The target is the general stress protein CsbD from Chitinophaga: MKIQLHNWWELKKRLQKRYSHLSEEDLTYEYGKEQELIVRLQKKTGTSHDDMVRIIKSFQVAYLQHELL

The starting nanobody, numbered sequentially along its chain: EVQLVESGGGLVEAGGSLRLSCVASGLFSDIDVLAWFRQVPGQEREFVSHIILLVDSTYYADSVKGRFTISRDNAKNAMYLQMNELKPDDTAVYYCAAIRLLLLGDGSLKLYAFWGQGTQVTVSS

Computed backbone of the complex, before any changes:
């Protein structure tokens, strides 16, 4: 399952707010290393891969409204 | 198919409050996000608020944060928007949306939205 991160700085803030136990180190990301981020977040939150990808995509809805019909 | 009906709009003086309701009928399963959008004629729809159902996480546009509260009632298949401290700039048609994430064959997720017909909110100065 592929994911694209459209606004990492805002997404990072939302993740920190929802998962207050995540550290700055937990929320490191480089372009092209989305899968590494997903796997780390799975381990730190106890969430399945598919659910974590769906959660992250859902966070981005506010910035992707042009993709809604 | 999900069908959504908004209600609770109306005319209110600045500083007042309104509570919008959005009632769903049909199949409500497999929805990932419930959201409110608003639109002023001649402008694009603007995000107001959403709730992510999988994690029960809420989010608000900066322009409404602290004044608006999104909530839901799963038993009634309903979503609400409590709007306090209303301003003339909040005047718009408000739409509820139910958003499904569809997994495509290439492994990507597509946003697929079901929209209500809208309810007018008018805030006089």
């Amino acid at each position: 399952m592929k994911i694209q991160l459209h606004n990492w700085w805002e997404l990072k803030k939302r993740l920190q707010k929802r998962y207050s136990h995540l550290s700055e180190e937990d929320l490191t990301y480089e372009y092209g290393k989305e899968q590494e981020l997903i796997v780390r977040l799975q381990k730190k939150t106890g969430t399945s891969h598919d659910d974590m990808v769906r959660i992250i995509k859902s966070f981005q809805v506010a910035y992707l409204q042009h993709e809604l019909l | 198919e999900v069908q959504l009906v908004e209600s609770g709009g109306g005319l209110v003086e600045a500083g007042g409050s309104l509570r919008l309701s959005c009632v769903a009928s049909g199949l409500f399963s497999d929805i990932d996000v419930l959201a409110w959008f608003r639109q002023v004629p001649g402008q694009e729809r603007e995000f107001v608020s959403h709730i992510i159902l999988l994690v029960d996480s809420t989010y608000y546009a900066d322009s409404v944060k602290g004044r608006f509260t999104i909530s839901r009632d799963n038993a009634k298949n309903a979503m609400y928007l409590q709007m306090n401290e209303l301003k003339p700039d909040d005047t718009a048609v408000y739409y509820c949306a139910a958003i499904r994430l569809l997994l495509l064959g290439d492994g990507s997720l597509k946003l697929y939205a079901f929209w209500g017909q809208g309810t007018q909110v008018t805030v006089s100065s």

All structures here are computed, so every effect on binding is a prediction rather than a measurement.

## Candidate 1: Leu54Phe

Leu54Phe in CDR2 was predicted to be very harmful. The leucine had rested against the target's Asp51 and Ile55, and with phenylalanine no reliable binding arrangement emerged. A rigid ring may be too bulky for this spot, so the starting sequence remained the working design.

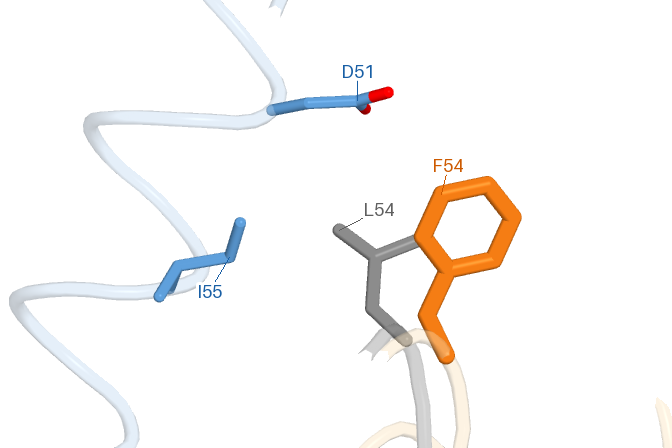
Leu54Phe laid onto the earlier pose, with the old side chain gray, the new one orange and target Asp51 and Ile55 blue. These views use one predicted model apiece and draw its polar contacts as dashes; some don't hold up in repeat predictions, and the text doesn't count them.

## Candidate 2: Ser29Thr

With Ser29Thr in CDR1, computed binding stayed about level. Neither residue held a lasting contact with the target, so the extra methyl group probably had little to act on. Binder Val33 picked up target Val61, but the change was not kept.

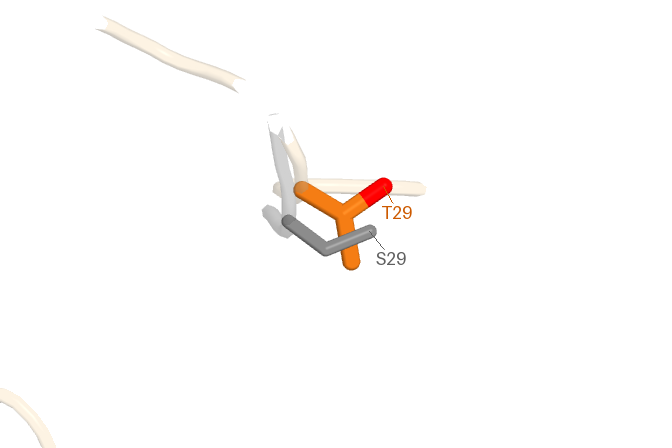
Ser29Thr, with no target residue near enough to be drawn.

## Candidate 3: Ala113Arg

Ala113Arg in CDR3 came out behind in the prediction. Alanine had sat against target Leu68, whereas arginine reached Leu69 and the binder shifted. Some contacts formed, but binder Phe47 lost target Ala62 and its backbone hydrogen bond to Gln65, and binder His50 lost its hydrogen bond to target Arg14. A long, charged side chain seems poorly suited to these leucines.

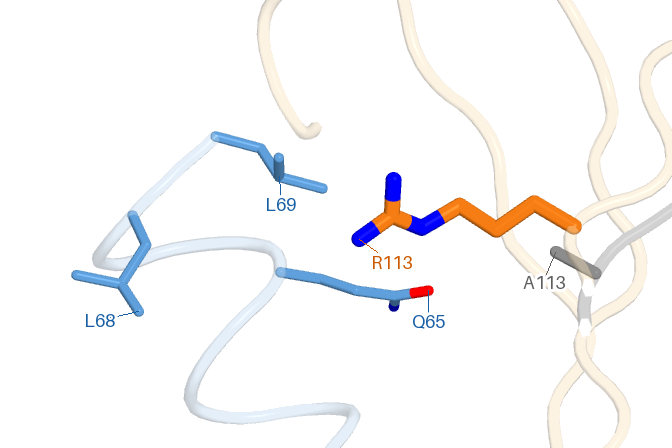
Ala113Arg with target Gln65, Leu68 and Leu69.

## Candidate 4: Leu111Arg

Leu111Arg in CDR3 was expected to hurt badly. Leucine had lain across target Lys57, Val61, Leu64 and Leu68, and the arginine version could not be placed with confidence. Putting a positive charge on a mostly greasy surface, next to a lysine, is a likely cause.

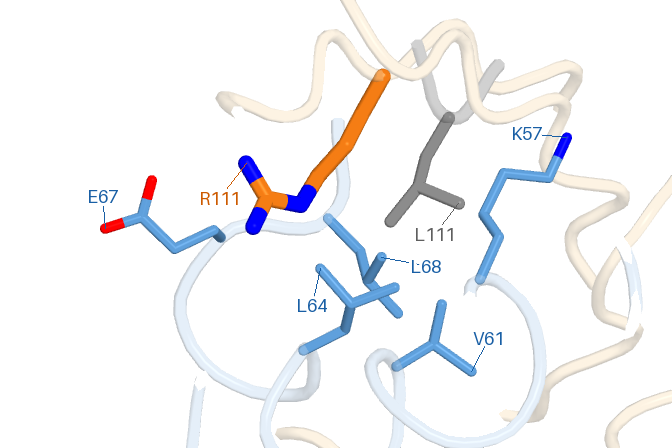
Leu111Arg with target Lys57, Val61, Leu64, Glu67 and Leu68.

## Candidate 5: Gly107Val

Computed binding went down with Gly107Val in CDR3. Glycine had made a backbone-to-backbone hydrogen bond with target Lys2; valine bonded to Ile3 instead and leaned on both residues. Despite some gains elsewhere, binder Leu109 lost target Met1 and Arg54. The loop may need backbone angles that glycine reaches more easily than a branched residue.

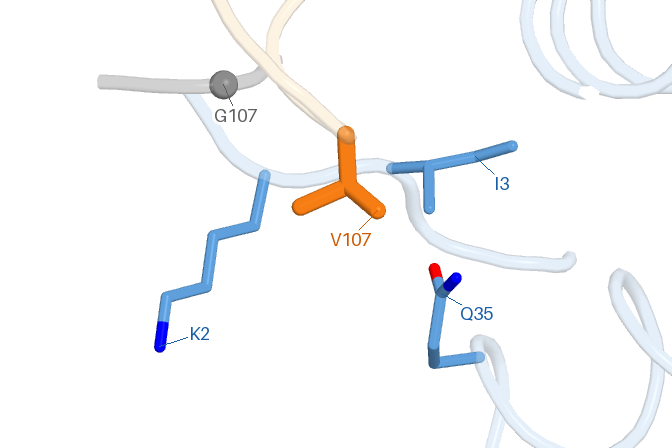
Gly107Val with target Lys2, Ile3 and Gln35, the old binder laid onto the new pose.

## Candidate 6: Asp106Arg/Leu111Phe

Asp106Arg/Leu111Phe, both in CDR3, was predicted to bind much more weakly. Position 106 only grazed the target's N-terminus before and after, and phenylalanine met the same target residues as Leu111. Between them, however, Gly107 lost its bond to target Lys2, and Leu109 lost target Met1 and Arg54. The loop was apparently disturbed, though neither change can be singled out.

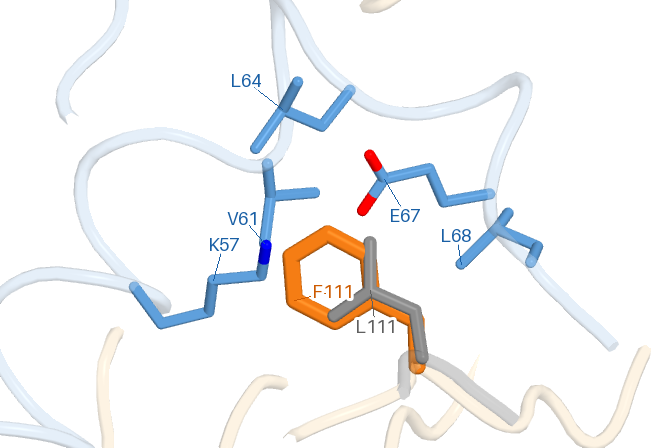
Leu111Phe with target Lys57, Val61, Leu64, Glu67 and Leu68.

## Candidate 7: Phe28Thr/Leu111Pro

Phe28Thr/Leu111Pro came out ahead in the prediction and became the working design. Position 28 in CDR1 had no stable target contact in either form. Proline in CDR3 kept target Leu64 and Leu68, gave up Lys57 and Val61, and added Glu67.

The binder shifted, bringing the backbones of its Ser29 and Ile31 into hydrogen bonds with target Arg54 and its Asp32 into a salt bridge with target Lys57. Binder Val33 and Phe47 lost some contacts in exchange. Proline may have stiffened the loop in a useful shape, but the two changes share the credit.

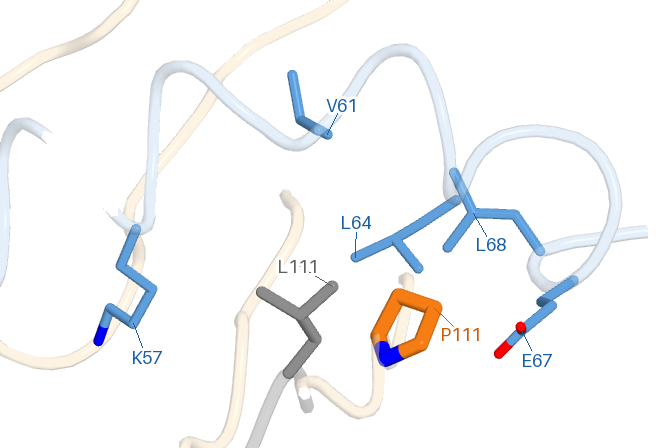
Leu111Pro with target Lys57, Val61, Leu64, Glu67 and Leu68.

## Candidate 8: Leu103Trp

Leu103Trp in CDR3 was predicted to be helpful and was carried forward. In the working design, leucine touched only target Ile3, while tryptophan spanned Met1, Ile3, Val53 and Lys57. Its broad ring probably covers more nonpolar surface between the target's N-terminus and helix, including the lysine's hydrocarbon stem. Binder Leu109 also gained packing and a backbone hydrogen bond with target His6, although binder Ser29 let go of target Arg54.

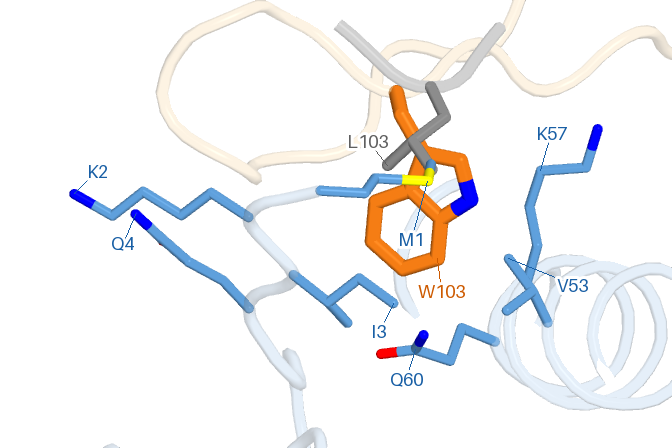
Leu103Trp with target residues including Met1, Ile3, Val53 and Lys57.

## Candidate 9: Ser57Pro

Ser57Pro in CDR2 was expected to hurt. Serine had only brushed target Arg18 and Phe59, while proline settled against Phe59. Binder Ser29 regained its bond to target Arg54, and framework Phe37 lost target Leu69. These contacts do not clearly explain the drop; proline may have strained the CDR2 backbone.

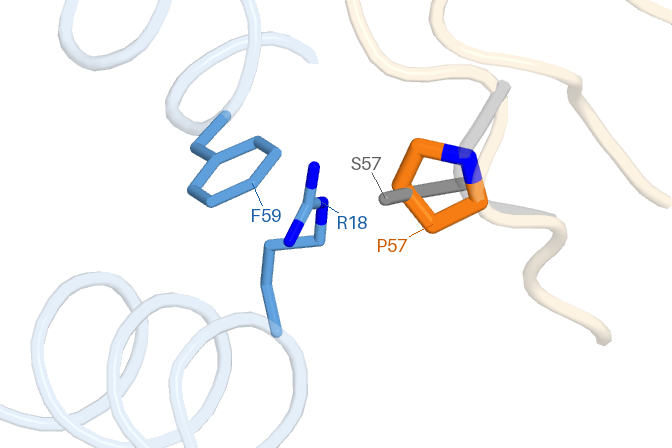
Ser57Pro with target Arg18 and Phe59.

## Candidate 10: Ser108Ala

The prediction put Ser108Ala in CDR3 behind the working design. Serine had skimmed target Gln4, and alanine skimmed Lys2. The losses lay nearby, where binder Leu101 stopped packing on target Val61 and binder Leu109 on target His6. This suggests that the serine helps shape the loop despite hardly meeting the target.

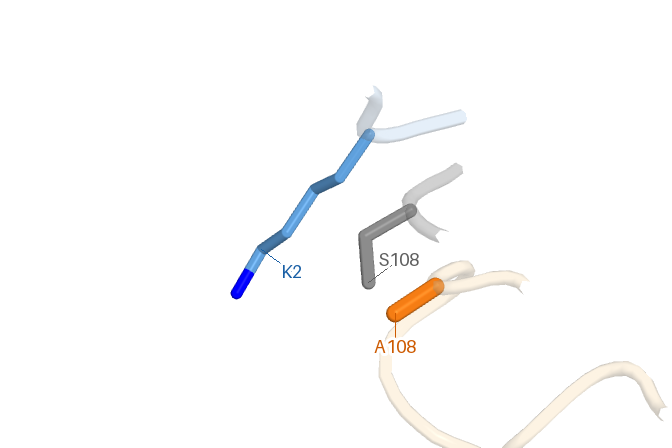
Ser108Ala with target Lys2, the old binder laid onto the new pose.

## Candidate 11: Val55Ile/Leu109Glu

Computed binding fell sharply with Val55Ile/Leu109Glu, and no dependable pose was found. Val55 in CDR2 had nestled against target Arg18, Ile55 and Phe59, while Leu109 in CDR3 had lain against His6, Lys57, Gln60 and Leu64. Partly burying a glutamate could be costly, but crowding by the isoleucine cannot be excluded.

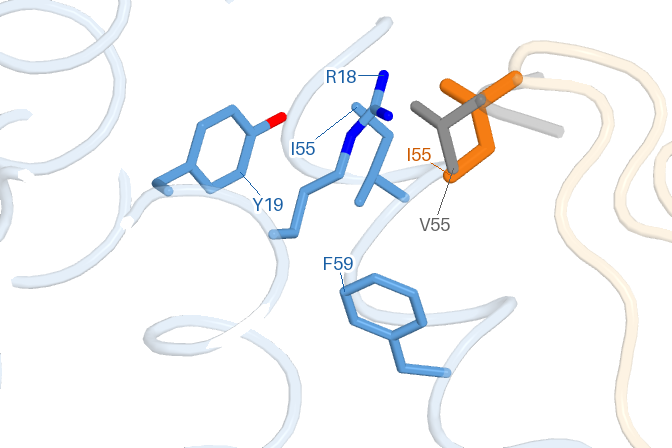
Val55Ile with target Arg18, Tyr19, Ile55 and Phe59.

## Candidate 12: Asp32Glu

Asp32Glu in CDR1 was predicted to bind more weakly. Glutamate kept the salt bridges to target Arg54 and Lys57, packed against both and added a hydrogen bond to Ser58. Yet binder Leu109 lost its hold on target His6. The longer side chain may have improved its own contacts while nudging CDR3 out of place.

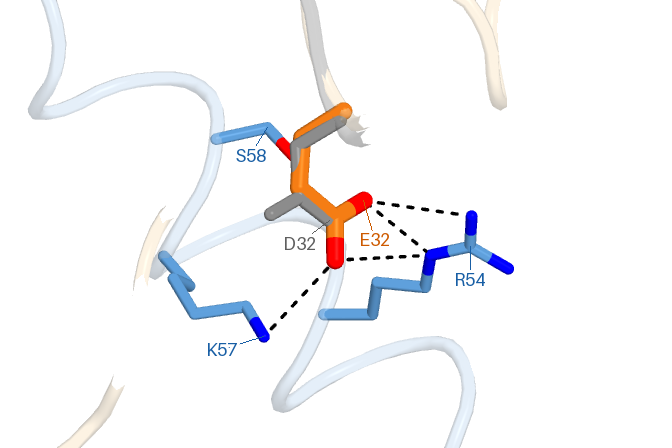
Asp32Glu with target Arg54, Lys57 and Ser58.

## Candidate 13: Trp103Gly/Pro111Leu

Trp103Gly/Pro111Leu, both in CDR3, came out far behind in the prediction. Glycine kept none of the tryptophan's contacts, and the restored leucine traded target Glu67 for Lys57. The binder moved, rearranging its framework contacts and breaking the salt bridge from its Asp32 to target Lys57. Losing the ring and loosening the loop could both have contributed.

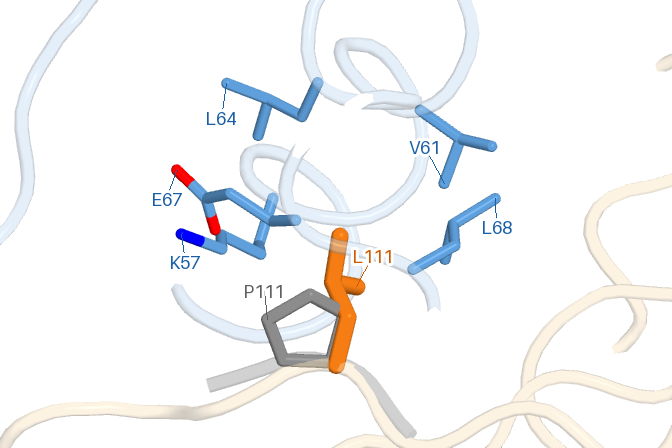
Pro111Leu with target Lys57, Val61, Leu64, Glu67 and Leu68, the old binder laid onto the new pose.

## Candidate 14: Leu54His/Leu101Met

Leu54His/Leu101Met was predicted to be harmful. Histidine in CDR2 kept the leucine's packing on target Asp51, Arg54 and Ile55 and added a hydrogen bond to Asp51. Methionine in CDR3 held on to target Lys57 and Val61 but lost Ser58, while binder Ser29 regained target Arg54. The new polar contacts may not have offset a poorer fit at one or both positions.

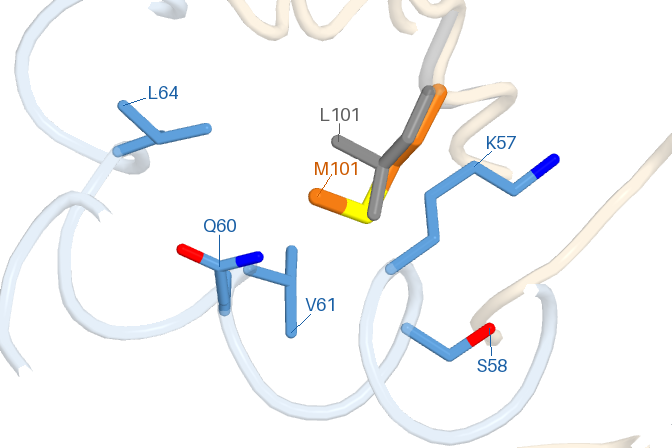
Leu101Met with target Lys57, Ser58, Gln60, Val61 and Leu64.

## Candidate 15: Leu109Val

Leu109Val in CDR3 was expected to hurt severely. Leucine had reached target His6, Lys57, Gln60 and Leu64, with a backbone hydrogen bond to His6, whereas valine yielded no trustworthy complex. Since valine is also nonpolar, this site seems to need leucine's length and shape as well as its greasiness, which would fit the earlier glutamate result too.

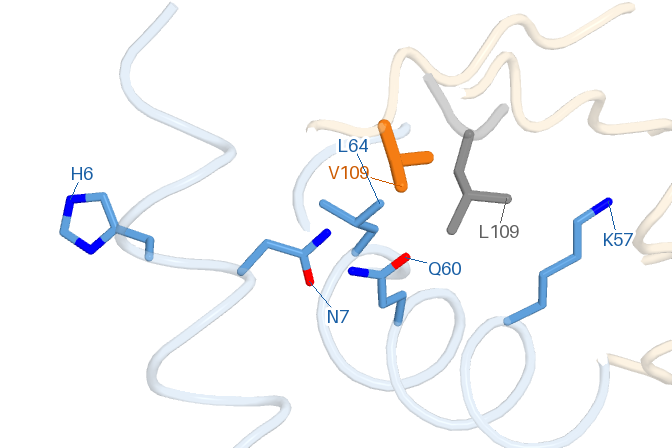
Leu109Val with target His6, Asn7, Lys57, Gln60 and Leu64.

## Candidate 16: Tyr112Phe

Tyr112Phe in CDR3 was predicted to be harmless but no real help, and was left out. Tyrosine had only grazed target Leu68, and phenylalanine made no lasting contact. The hydroxyl group appears to matter little here.

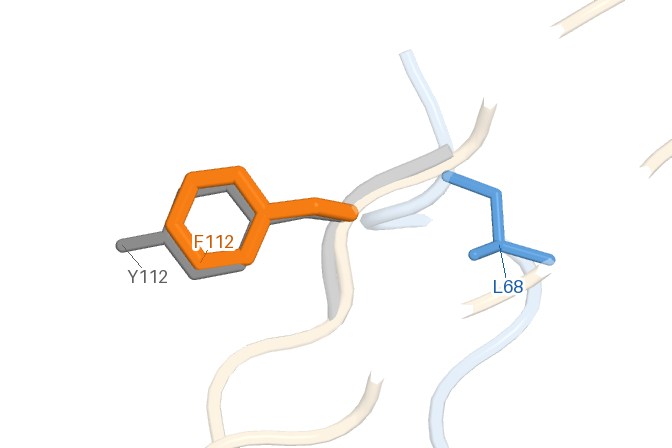
Tyr112Phe with target Leu68.

## Candidate 17: Ile52Val

Computed binding went up with Ile52Val in CDR2, which joined the working design. Valine sat against target Ser58 and Phe59 just as isoleucine had, so the smaller side chain may simply fit more comfortably. Binder Ser29 recovered its backbone bond to target Arg54, but that also happened in candidates that fell behind, so the contacts leave the gain largely unexplained.

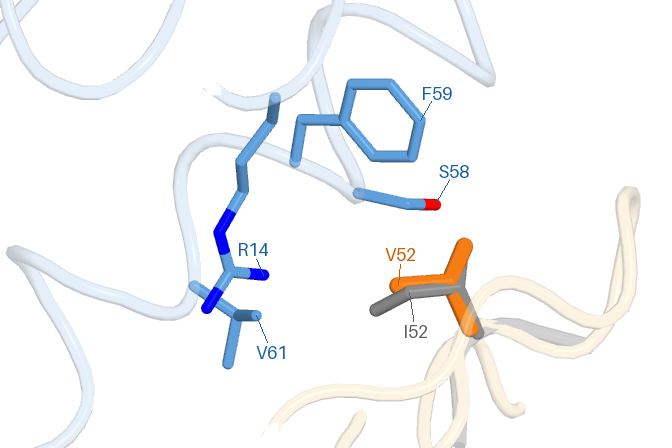
Ile52Val with target Arg14, Ser58, Phe59 and Val61.

## The resulting design

The best design carried Phe28Thr/Ile52Val/Leu103Trp/Leu111Pro. It had a confidently modeled interface and was predicted to bind far more tightly than the starting nanobody.

Its sequence: EVQLVESGGGLVEAGGSLRLSCVASGLTSDIDVLAWFRQVPGQEREFVSHIVLLVDSTYYADSVKGRFTISRDNAKNAMYLQMNELKPDDTAVYYCAAIRLLWLGDGSLKPYAFWGQGTQVTVSS

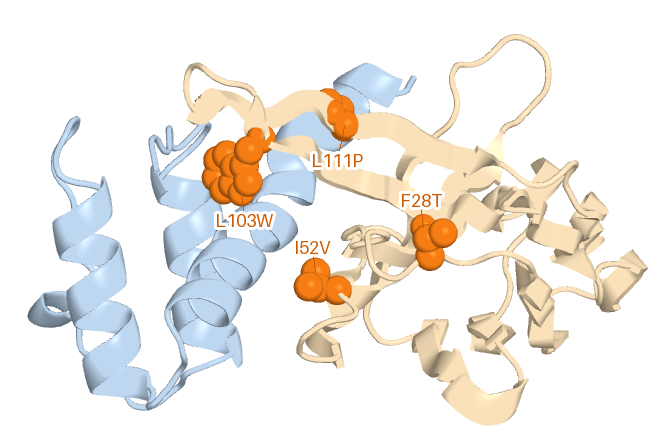
The final complex, with the target pale blue, the binder pale orange and the side chains that differ from the start as orange spheres.

## What this target wants

The predictions favor nonpolar side chains of well-matched size along the target's C-terminal helix. In CDR3, that means a broad tryptophan at 103 against target Met1, Ile3, Val53 and Lys57, and leucine at 109 between target His6 and Leu64. Proline at 111, favored together with Thr28, and a small alanine at 113 cover the area around target Leu68. Binder Leu101 lies on target Lys57 and Val61, and framework Phe37, Phe47 and Trp115 meet the helix end at Gln65 and Leu69.

In CDR2, the predictions favor aliphatic residues, with Val52, Leu54 and Val55 covering target Ile55 and Phe59. In CDR1, they favor a short acidic Asp32 facing target Arg54 and Lys57. Binder Gly107 and Ser108 are best retained, probably for the shape of the loop that runs along the target's N-terminus.

They argue against arginine at 111 or 113, phenylalanine at 54, proline at 57 and a shorter side chain at 109. Extra contacts at a changed residue were not enough on their own, since several candidates that gained them lost others elsewhere and came out behind in the prediction.